User: How does a nanobody grip a mostly helical surface where charged and amide side chains are interspersed with hydrophobic ones? The target is a GIY-YIG domain-containing protein from Gemella.

Target: MTKSFMYVVKCSDDTLYAGYTTNILRRLEVHNEKKGAKYTKSRVPVILKYYEEFLTKSEAIKREYAFKQLKKENKLAYIQENLTQEKKNYIKEINAKLKEKNNAVFSTNTNRKP

Starting nanobody: QVQLQESGGGLVQAGDSLRLSCTTSGSIDGIQVYGWFRQAPGEEREFGASIWPGDLTSYADSVKGRFTISRDNAKNTVYLQMNSLKAEDTAVYYCAAAYRVRGARGRRYDYWGQGTQVTVSS

In silico complex, binder last:
């Protein structure tokens, strides 16, 4: 059964981007190859910040739309209220896999601050 | 300052329905989020439901499908409709509000009501 996700990434300029996918890791890889959305192409690398799983595409897209309507401070607060330990663990795993791929690409440099 | 007052609690039987109300007053125009929380004896306060701008709602897994949060801005009131009540729903129910939303850290809810007791007998 194909899972449906509303997901949220943090872009390189600290802005948020929300979207829909059936495969979170692959979708974020596409973003980081600058082949994702217009918004994210100039704001790579992205990292996973949040997600919600749904049984249907329709549910996920409806949730994505509602989330997009929130102001940024409300988006961050909503995420914090809904981040379970299970979601935190999954996000950590996804971001570790993205970091491994980014390290292979950015072997000598990083734009991360301490 | 924001004041929240819950009402509508009481003793009911398992399977019954009950609607809680939270009347808000004071400087409420800036409130961004309302929530319902509950605390059973000897346990930590737990999240039940929240309502966000644009009527985006969120529910704890334990109440999803049975509880519905809603609001009536004309009456400055937030509701929690509780259906198919179970003994484990017995708790003091608190209304909460966030006047200012903080980022990933800090306090999520700034104001809290006094609570209303819900007791579900089997």
């Amino acid at each position: 059964m194909t899972k449906s996700f509303m997901y949220v990434v943090k872009c390189s300029d600290d802005t948020l981007y929300a979207g829909y996918t059936t495969n979170i890791l692959r979708r974020l890889e596409v973003h980081n190859e600058k082949k994702g959305a217009k918004y994210t192409k100039s704001r790579v690398p992205v990292i996973l910040k949040y997600y919600e799983e749904f049984l249907t595409k329709s549910e996920a897209i409806k949730r994505e739309y509602a989330f997009k309507q929130l102001k940024k401070e409300n988006k961050l607060a909503y995420i914090q209220e809904n981040l379970t330990q299970e979601k935190k663990n999954y996000i950590k795993e996804i971001n570790a896999k993205l970091k491994e791929k980014n390290n292979a690409v950015f072997s000598t440099n990083t734009n991360r601050k301490p | 300052q924001v004041q929240l007052q819950e009402s509508g609690g009481g003793l009911v039987q398992a399977g019954d329905s009950l609607r809680l109300s939270c009347t808000t007053s004071g400087s409420i125009d800036g409130i961004q989020v309302y929530g319902w929380f509950r605390q059973a004896p000897g346990e930590e306060r737990e999240f039940g439901a929240s309502i966000w701008p644009g009527d985006l709602t969120s529910y704890a897994d334990s109440v999803k499908g049975r509880f519905t949060i809603s609001r009536d801005n004309a009456k400055n009131t937030v509701y929690l409709q509780m259906n198919s009540l179970k003994a484990e729903d017995t708790a003091v129910y608190y209304c909460a509000a966030a006047y200012r939303v903080r980022g990933a850290r800090g306090r999520r809810y700034d104001y809290w009501g006094q609570g209303t007791q819900v007791t579900v007998s089997s």

Reply: It must cover the hydrophobic groups while supplying partners for the polar ones it buries. All structures and outcomes here are computed, with no experimental test behind them. Numbering is sequential along each chain, not an antibody scheme. Replacements are always in the binder, and each design is compared with the baseline, the best so far.

User: Label S58R+V101F+G103L as gain, loss or neutral. In CDR2, S58 hydrogen-bonds to target N82. In CDR3, V101 packs against target A77, and G103 grazes L76 and Q80.

Reply: A predicted loss, with no reliable pose. Every replacement adds bulk, so crowding is plausible.

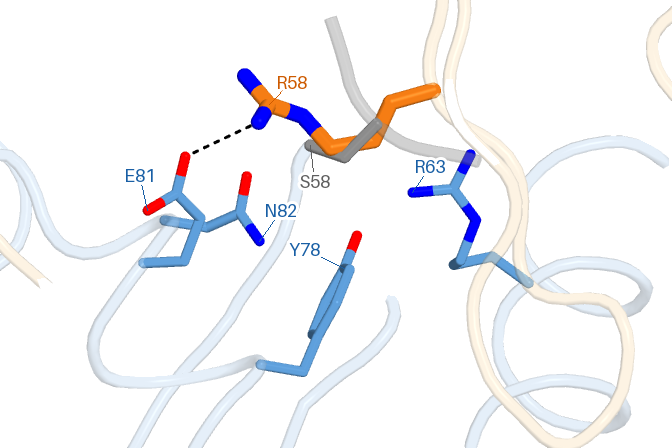
S58R near target R63, Y78, E81 and N82, with the old side chain gray, the new one orange and target residues blue. Only one of the repeated predictions is pictured each time, with dashes for its possible hydrogen bonds; only those that persist from model to model count as bonds in the text.

User: Does S50G+T57L+S58Q weaken binding? In CDR2, S50 hydrogen-bonds to target E81, T57's backbone to R63, and S58 to N82.

Reply: Yes, it is predicted to, and the pose is uncertain. Removing both serine hydroxyls may leave the target's polar groups poorly matched.

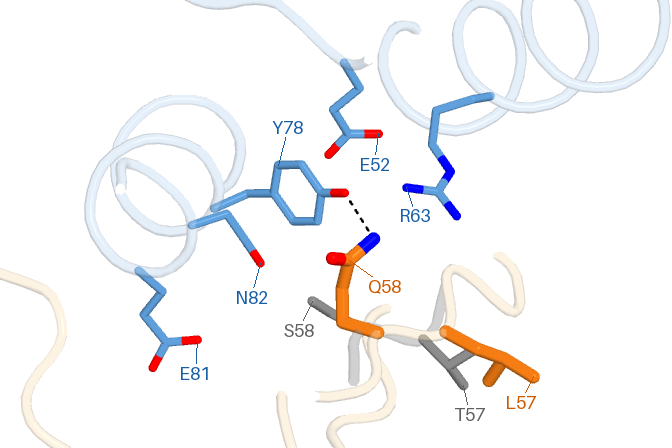
S58Q and T57L near target R63, Y78, E81 and N82.

User: Does P53L+R100V+R105G improve or worsen binding? CDR2's P53 rests on target L70. In CDR3, R100 has no stable contact and R105 brushes target Q80.

Reply: It greatly improves predicted binding and becomes the baseline. L53 packs against target Q69, V100 against K71 and E73, and G105 still brushes Q80. CDR1's Q32 gains packing on target L70 and hydrogen bonds to the Q69 and K71 backbone. Binder L56 loses L70, T57 its R63 bond, and V101 its A77 packing. Shedding arginines near target K71 may help the loops settle, though no single replacement can be credited.

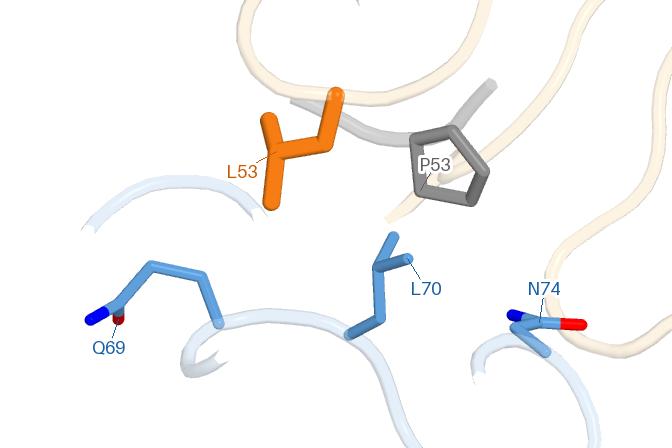
P53L near target Q69, L70 and N74.

User: Can I order T57A+Y99L without losing binding? T57 now only skims target R63, Y78 and N82; CDR3's Y99 bonds through its backbone to target N74.

Reply: No, predicted binding drops. A57 skims target R63 and N82, L99 keeps the backbone bond, and V101 regains A77. These contacts don't explain the drop.

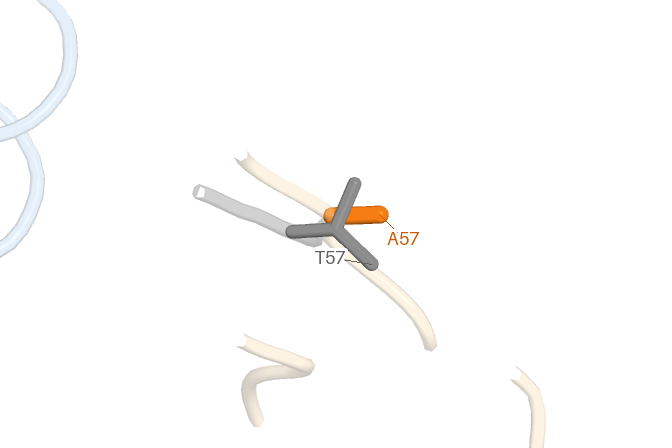
T57A, with no target residue close enough to draw.

User: Does S50T+L56P+S58W enhance affinity? Both serines hydrogen-bond to target E81, S58 also to N82, and CDR2's L56 packs against target R63, A66 and Y78.

Reply: No, predicted affinity is greatly diminished, with no dependable pose. Proline may distort the loop, and tryptophan may overfill a small polar site.

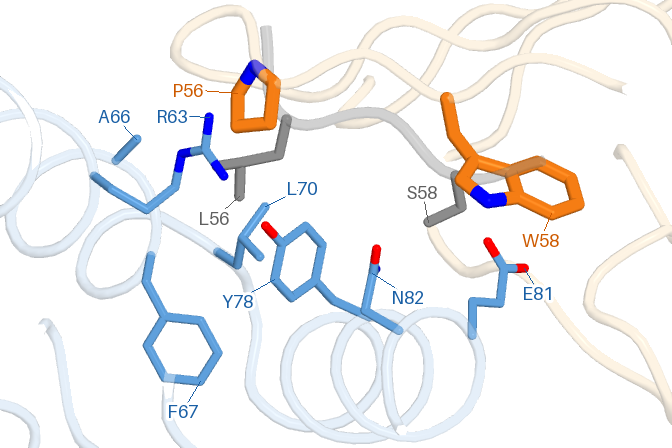
L56P and S58W near target R63, A66, Y78, E81 and N82.

User: Gain, loss or neutral for L53A+Y109Q? L53 packs against target Q69, and CDR3's Y109 grazes target E81.

Reply: A large predicted loss, and no pose is convincing. Both side chains shrink, possibly costing packing or loop support.

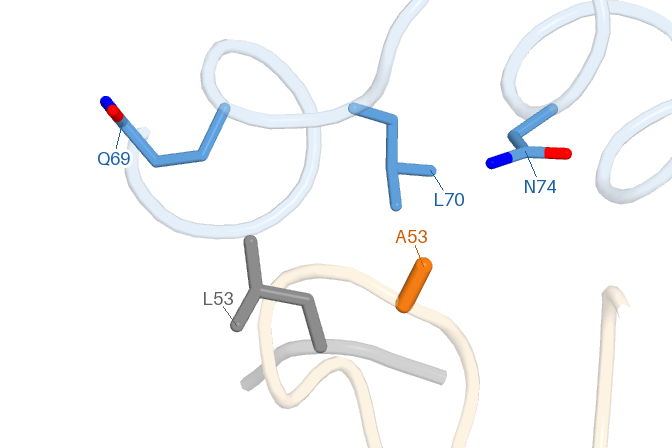
L53A near target Q69, L70 and N74.

User: Does Q32N+L53R+G54N weaken binding? Q32 bonds to target N74 and the Q69 and K71 backbone, and packs against L70. L53 meets target Q69; G54 grazes A66.

Reply: Yes, sharply in the prediction, which finds no clear pose. Asparagine keeps glutamine's amide but is shorter, so it may not reach the same partners.

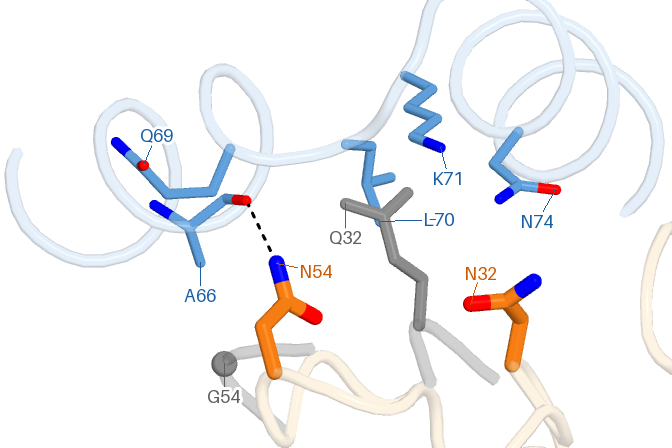
Q32N and G54N near target A66, Q69, L70, K71 and N74.

User: Is L56F+S58A+Y109W better or worse? L56 covers target R63, A66 and Y78, S58 bonds to E81 and N82, and Y109 grazes E81.

Reply: Much worse, as modelled. F56 adds target F67 to its contacts, but A58 only brushes E81 and N82, and W109 has no stable partner. Extra packing may not repay the lost hydroxyl bonds.

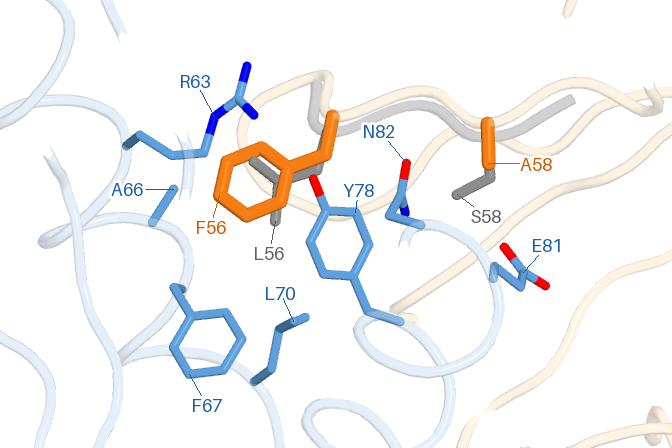
L56F and S58A near target R63, A66, F67, Y78, E81 and N82.

User: Can I safely order Q32N+S50M+S58Y? Q32 bonds to target Q69, K71 and N74, and the serines to E81, with S58 also reaching N82.

Reply: No, expected binding falls steeply and the pose is unresolved. Both polar anchoring regions change together, so either could be responsible.

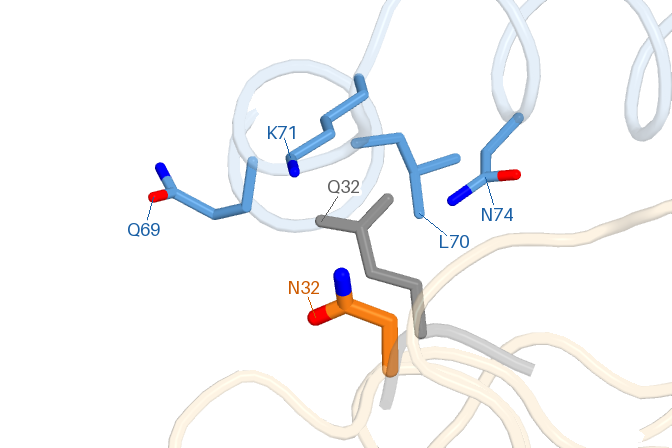
Q32N near target Q69, L70, K71 and N74.

User: Does Y34F+V100R raise affinity? CDR1's Y34 has no stable contact; V100 packs against target K71 and E73.

Reply: No, predicted affinity is diminished. F34 also lacks a partner, and R100 merely grazes target E73. Q32 loses L70 and its bonds to the target backbone, while packing against N74. T57 and V101 recover their starting contacts. This return toward the starting arrangement suggests that position 100 influences how Q32 sits.

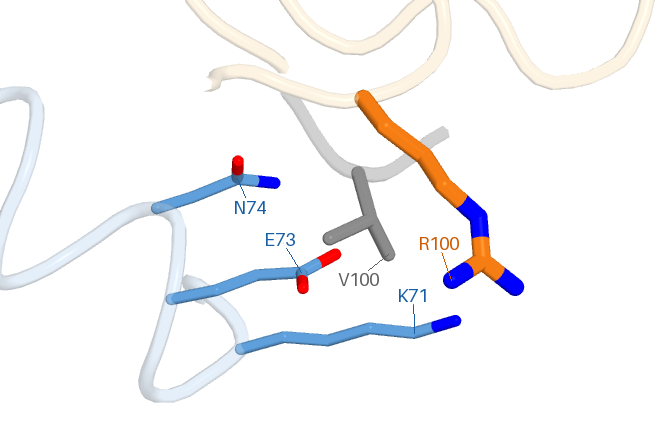
V100R near target K71, E73 and N74.

User: How would you label G54W+L56Y? G54 grazes target A66, and L56 lies against R63, A66 and Y78.

Reply: A large predicted loss. W54 packs against target A66 and Q69, while Y56 bonds to the K62 backbone and keeps R63 and A66 but leaves Y78. L53 gains target L70 and V101 gains A77, yet S58 loses E81. The rings may shift CDR2 away from that glutamate.

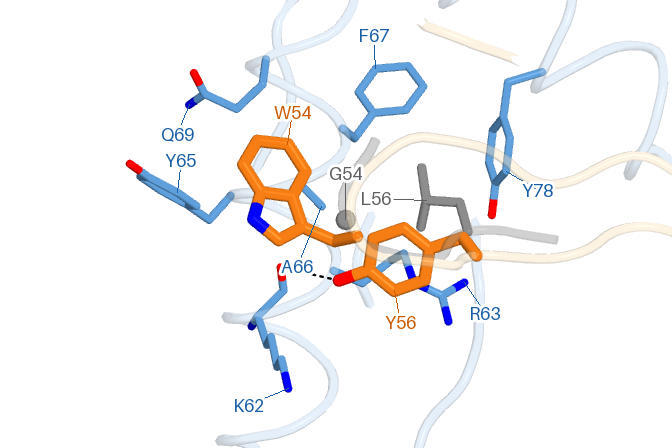
L56Y and G54W near target K62, R63, A66, Q69 and Y78.

User: Does Q32L+V100Y weaken binding? Q32 bonds to target Q69, K71 and N74; V100 rests on K71 and E73.

Reply: Yes, severely by prediction, leaving no trustworthy pose. Leucine cannot make the amide's hydrogen bonds, and tyrosine may be too large at 100.

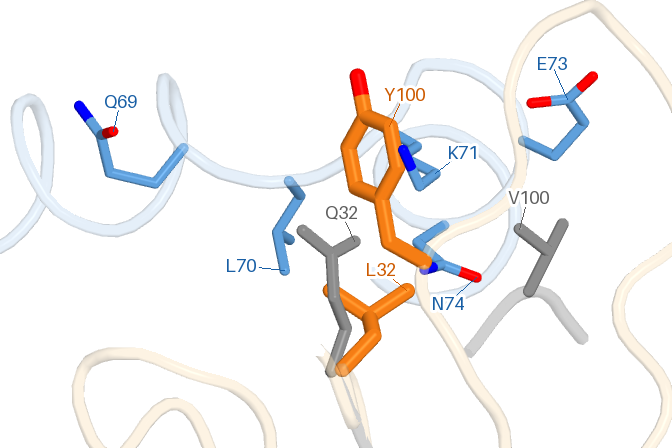
Q32L and V100Y laid onto the baseline's pose, near target Q69, L70, K71, E73 and N74.

User: Does W52Y+S58D improve or worsen things? CDR2's W52 spans target L70, N74, A77, Y78 and E81, bonding to E81. S58 bonds to E81 and N82.

Reply: It greatly worsens predicted binding, and no firm pose emerges. Aspartate may repel target E81, though the ring change could also contribute.

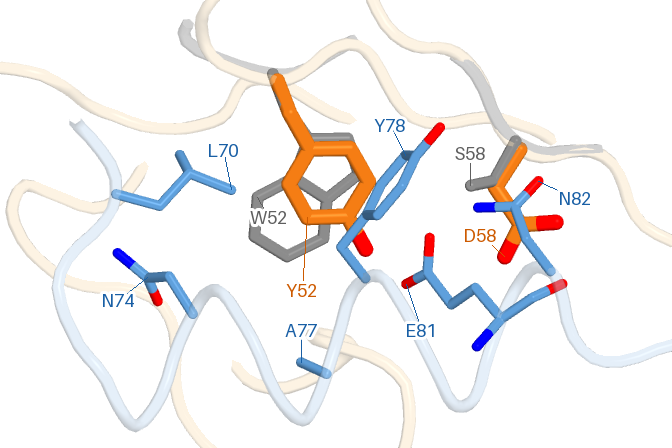
W52Y and S58D laid onto the baseline's pose, near target L70, N74, Y78, E81 and N82.

User: Can I order W52Y+Y99N without losing binding? W52 has those same contacts, and Y99's backbone bonds to target N74.

Reply: Yes, binding is predicted to improve, making this the baseline. Y52 keeps the E81 bond and the packing, except on target A77. N99 retains N74 and adds a hydrogen bond to target K71, while L53 loses Q69. Either replacement could drive the gain, but tyrosine's fit here points to S58D as the previous design's problem.

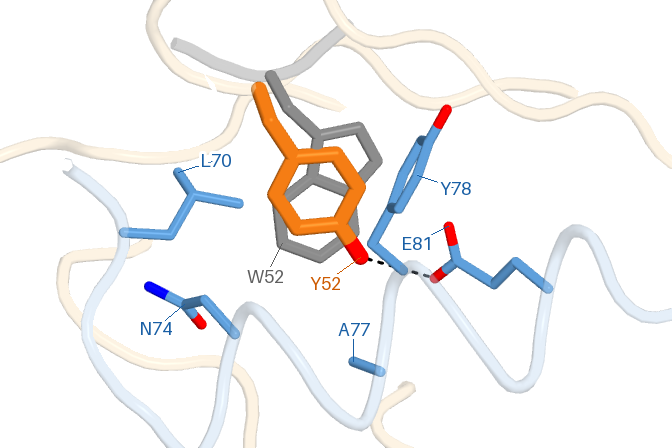
W52Y near target L70, N74, A77, Y78 and E81.

User: Does L56W+V100Y+G106L enhance affinity? L56 now packs against target R63, A66, F67 and Y78, V100 against E73, and CDR3's G106 skims A77 and E81.

Reply: No, computed affinity is far lower, without a settled pose. The larger side chains probably crowd the interface.

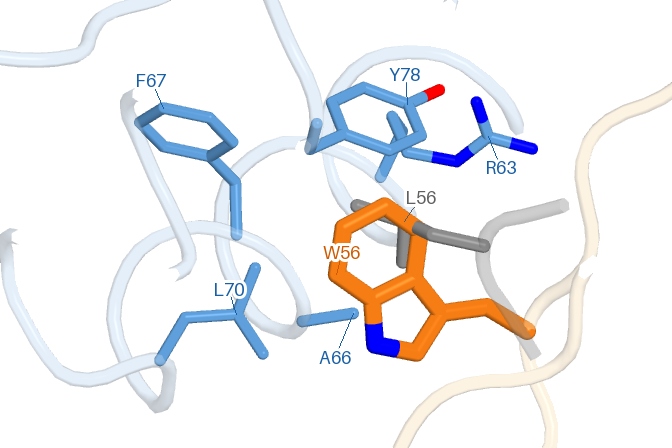
L56W near target R63, A66, F67, L70 and Y78.

User: Gain, loss or neutral for G54A+L56P+N99I? G54 grazes target A66, L56 covers the patch around F67, and N99 bonds to K71 and N74.

Reply: A large predicted loss, with the pose in doubt. Losing glycine and adding proline both restrict the backbone, which may misshape CDR2.

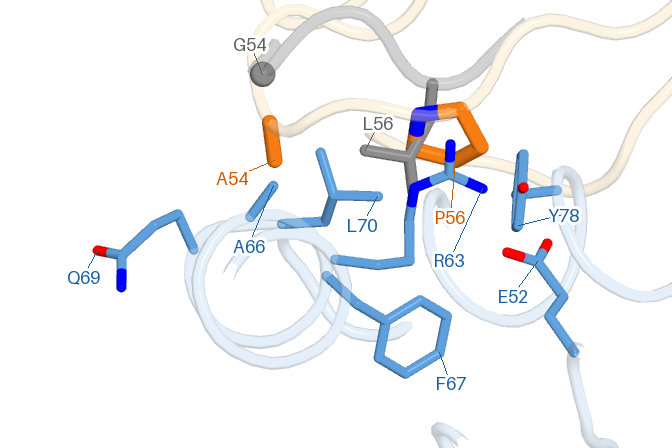
L56P and G54A laid onto the baseline's pose, near target R63, A66, F67 and Y78.

User: Does Y34F+N99V weaken binding? Y34 has no stable contact; N99 bonds to target K71 and, through its backbone, N74.

Reply: No, predicted binding looks about the same, so the baseline stays. F34 remains without a partner. V99 packs against target K71 and keeps the N74 bond, while binder R107 loses its salt bridge to E81. Packing may substitute for the asparagine's hydrogen bond.

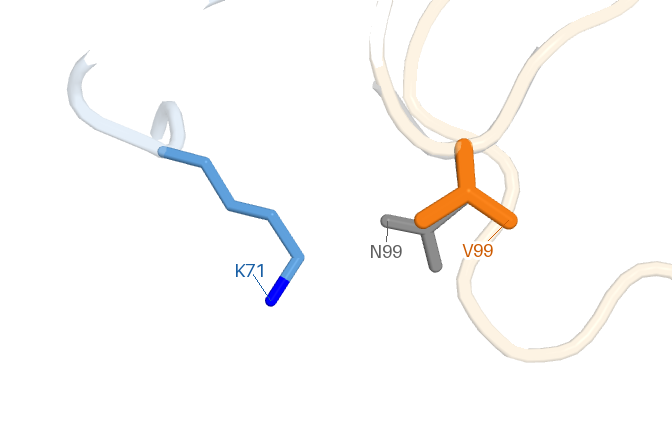
N99V near target K71.

User: Which design is best overall, and what does this target want?

Reply: The best carries W52Y+P53L+Y99N+R100V+R105G. It is predicted to bind far better than the start, with a confidently modelled interface.

Final nanobody: QVQLQESGGGLVQAGDSLRLSCTTSGSIDGIQVYGWFRQAPGEEREFGASIYLGDLTSYADSVKGRFTISRDNAKNTVYLQMNSLKAEDTAVYYCAAANVVRGAGGRRYDYWGQGTQVTVSS

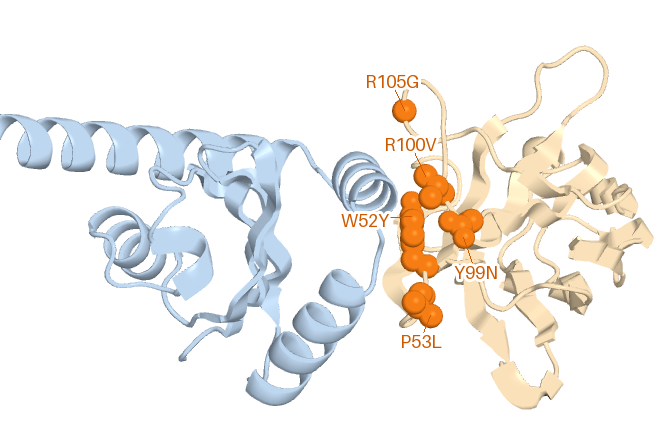
The final complex, with the target pale blue, the binder pale orange and the changed side chains as orange spheres.

The predictions favor surrounding target E81 with hydrogen-bond donors: small serines at binder 50 and 58 and an aromatic donor at 52, supported by framework F47 and the R107 salt bridge. They favor glutamine at 32 to reach target N74 and the Q69 and K71 backbone, and leucine at 56 against R63, A66, F67 and Y78. In CDR3, compact residues suit the predicted fit: valine at 100 beside target E73, and asparagine or valine at 99 beside K71, with the backbones of 99 and 101 bonding to N74.

They disfavor replacing Q32 or the serines, especially with acid beside target E81, as well as losing G54, putting proline or aromatics at 56, and arginine or tyrosine at 100. Because replacements always come in groups, these preferences for individual positions remain inferences.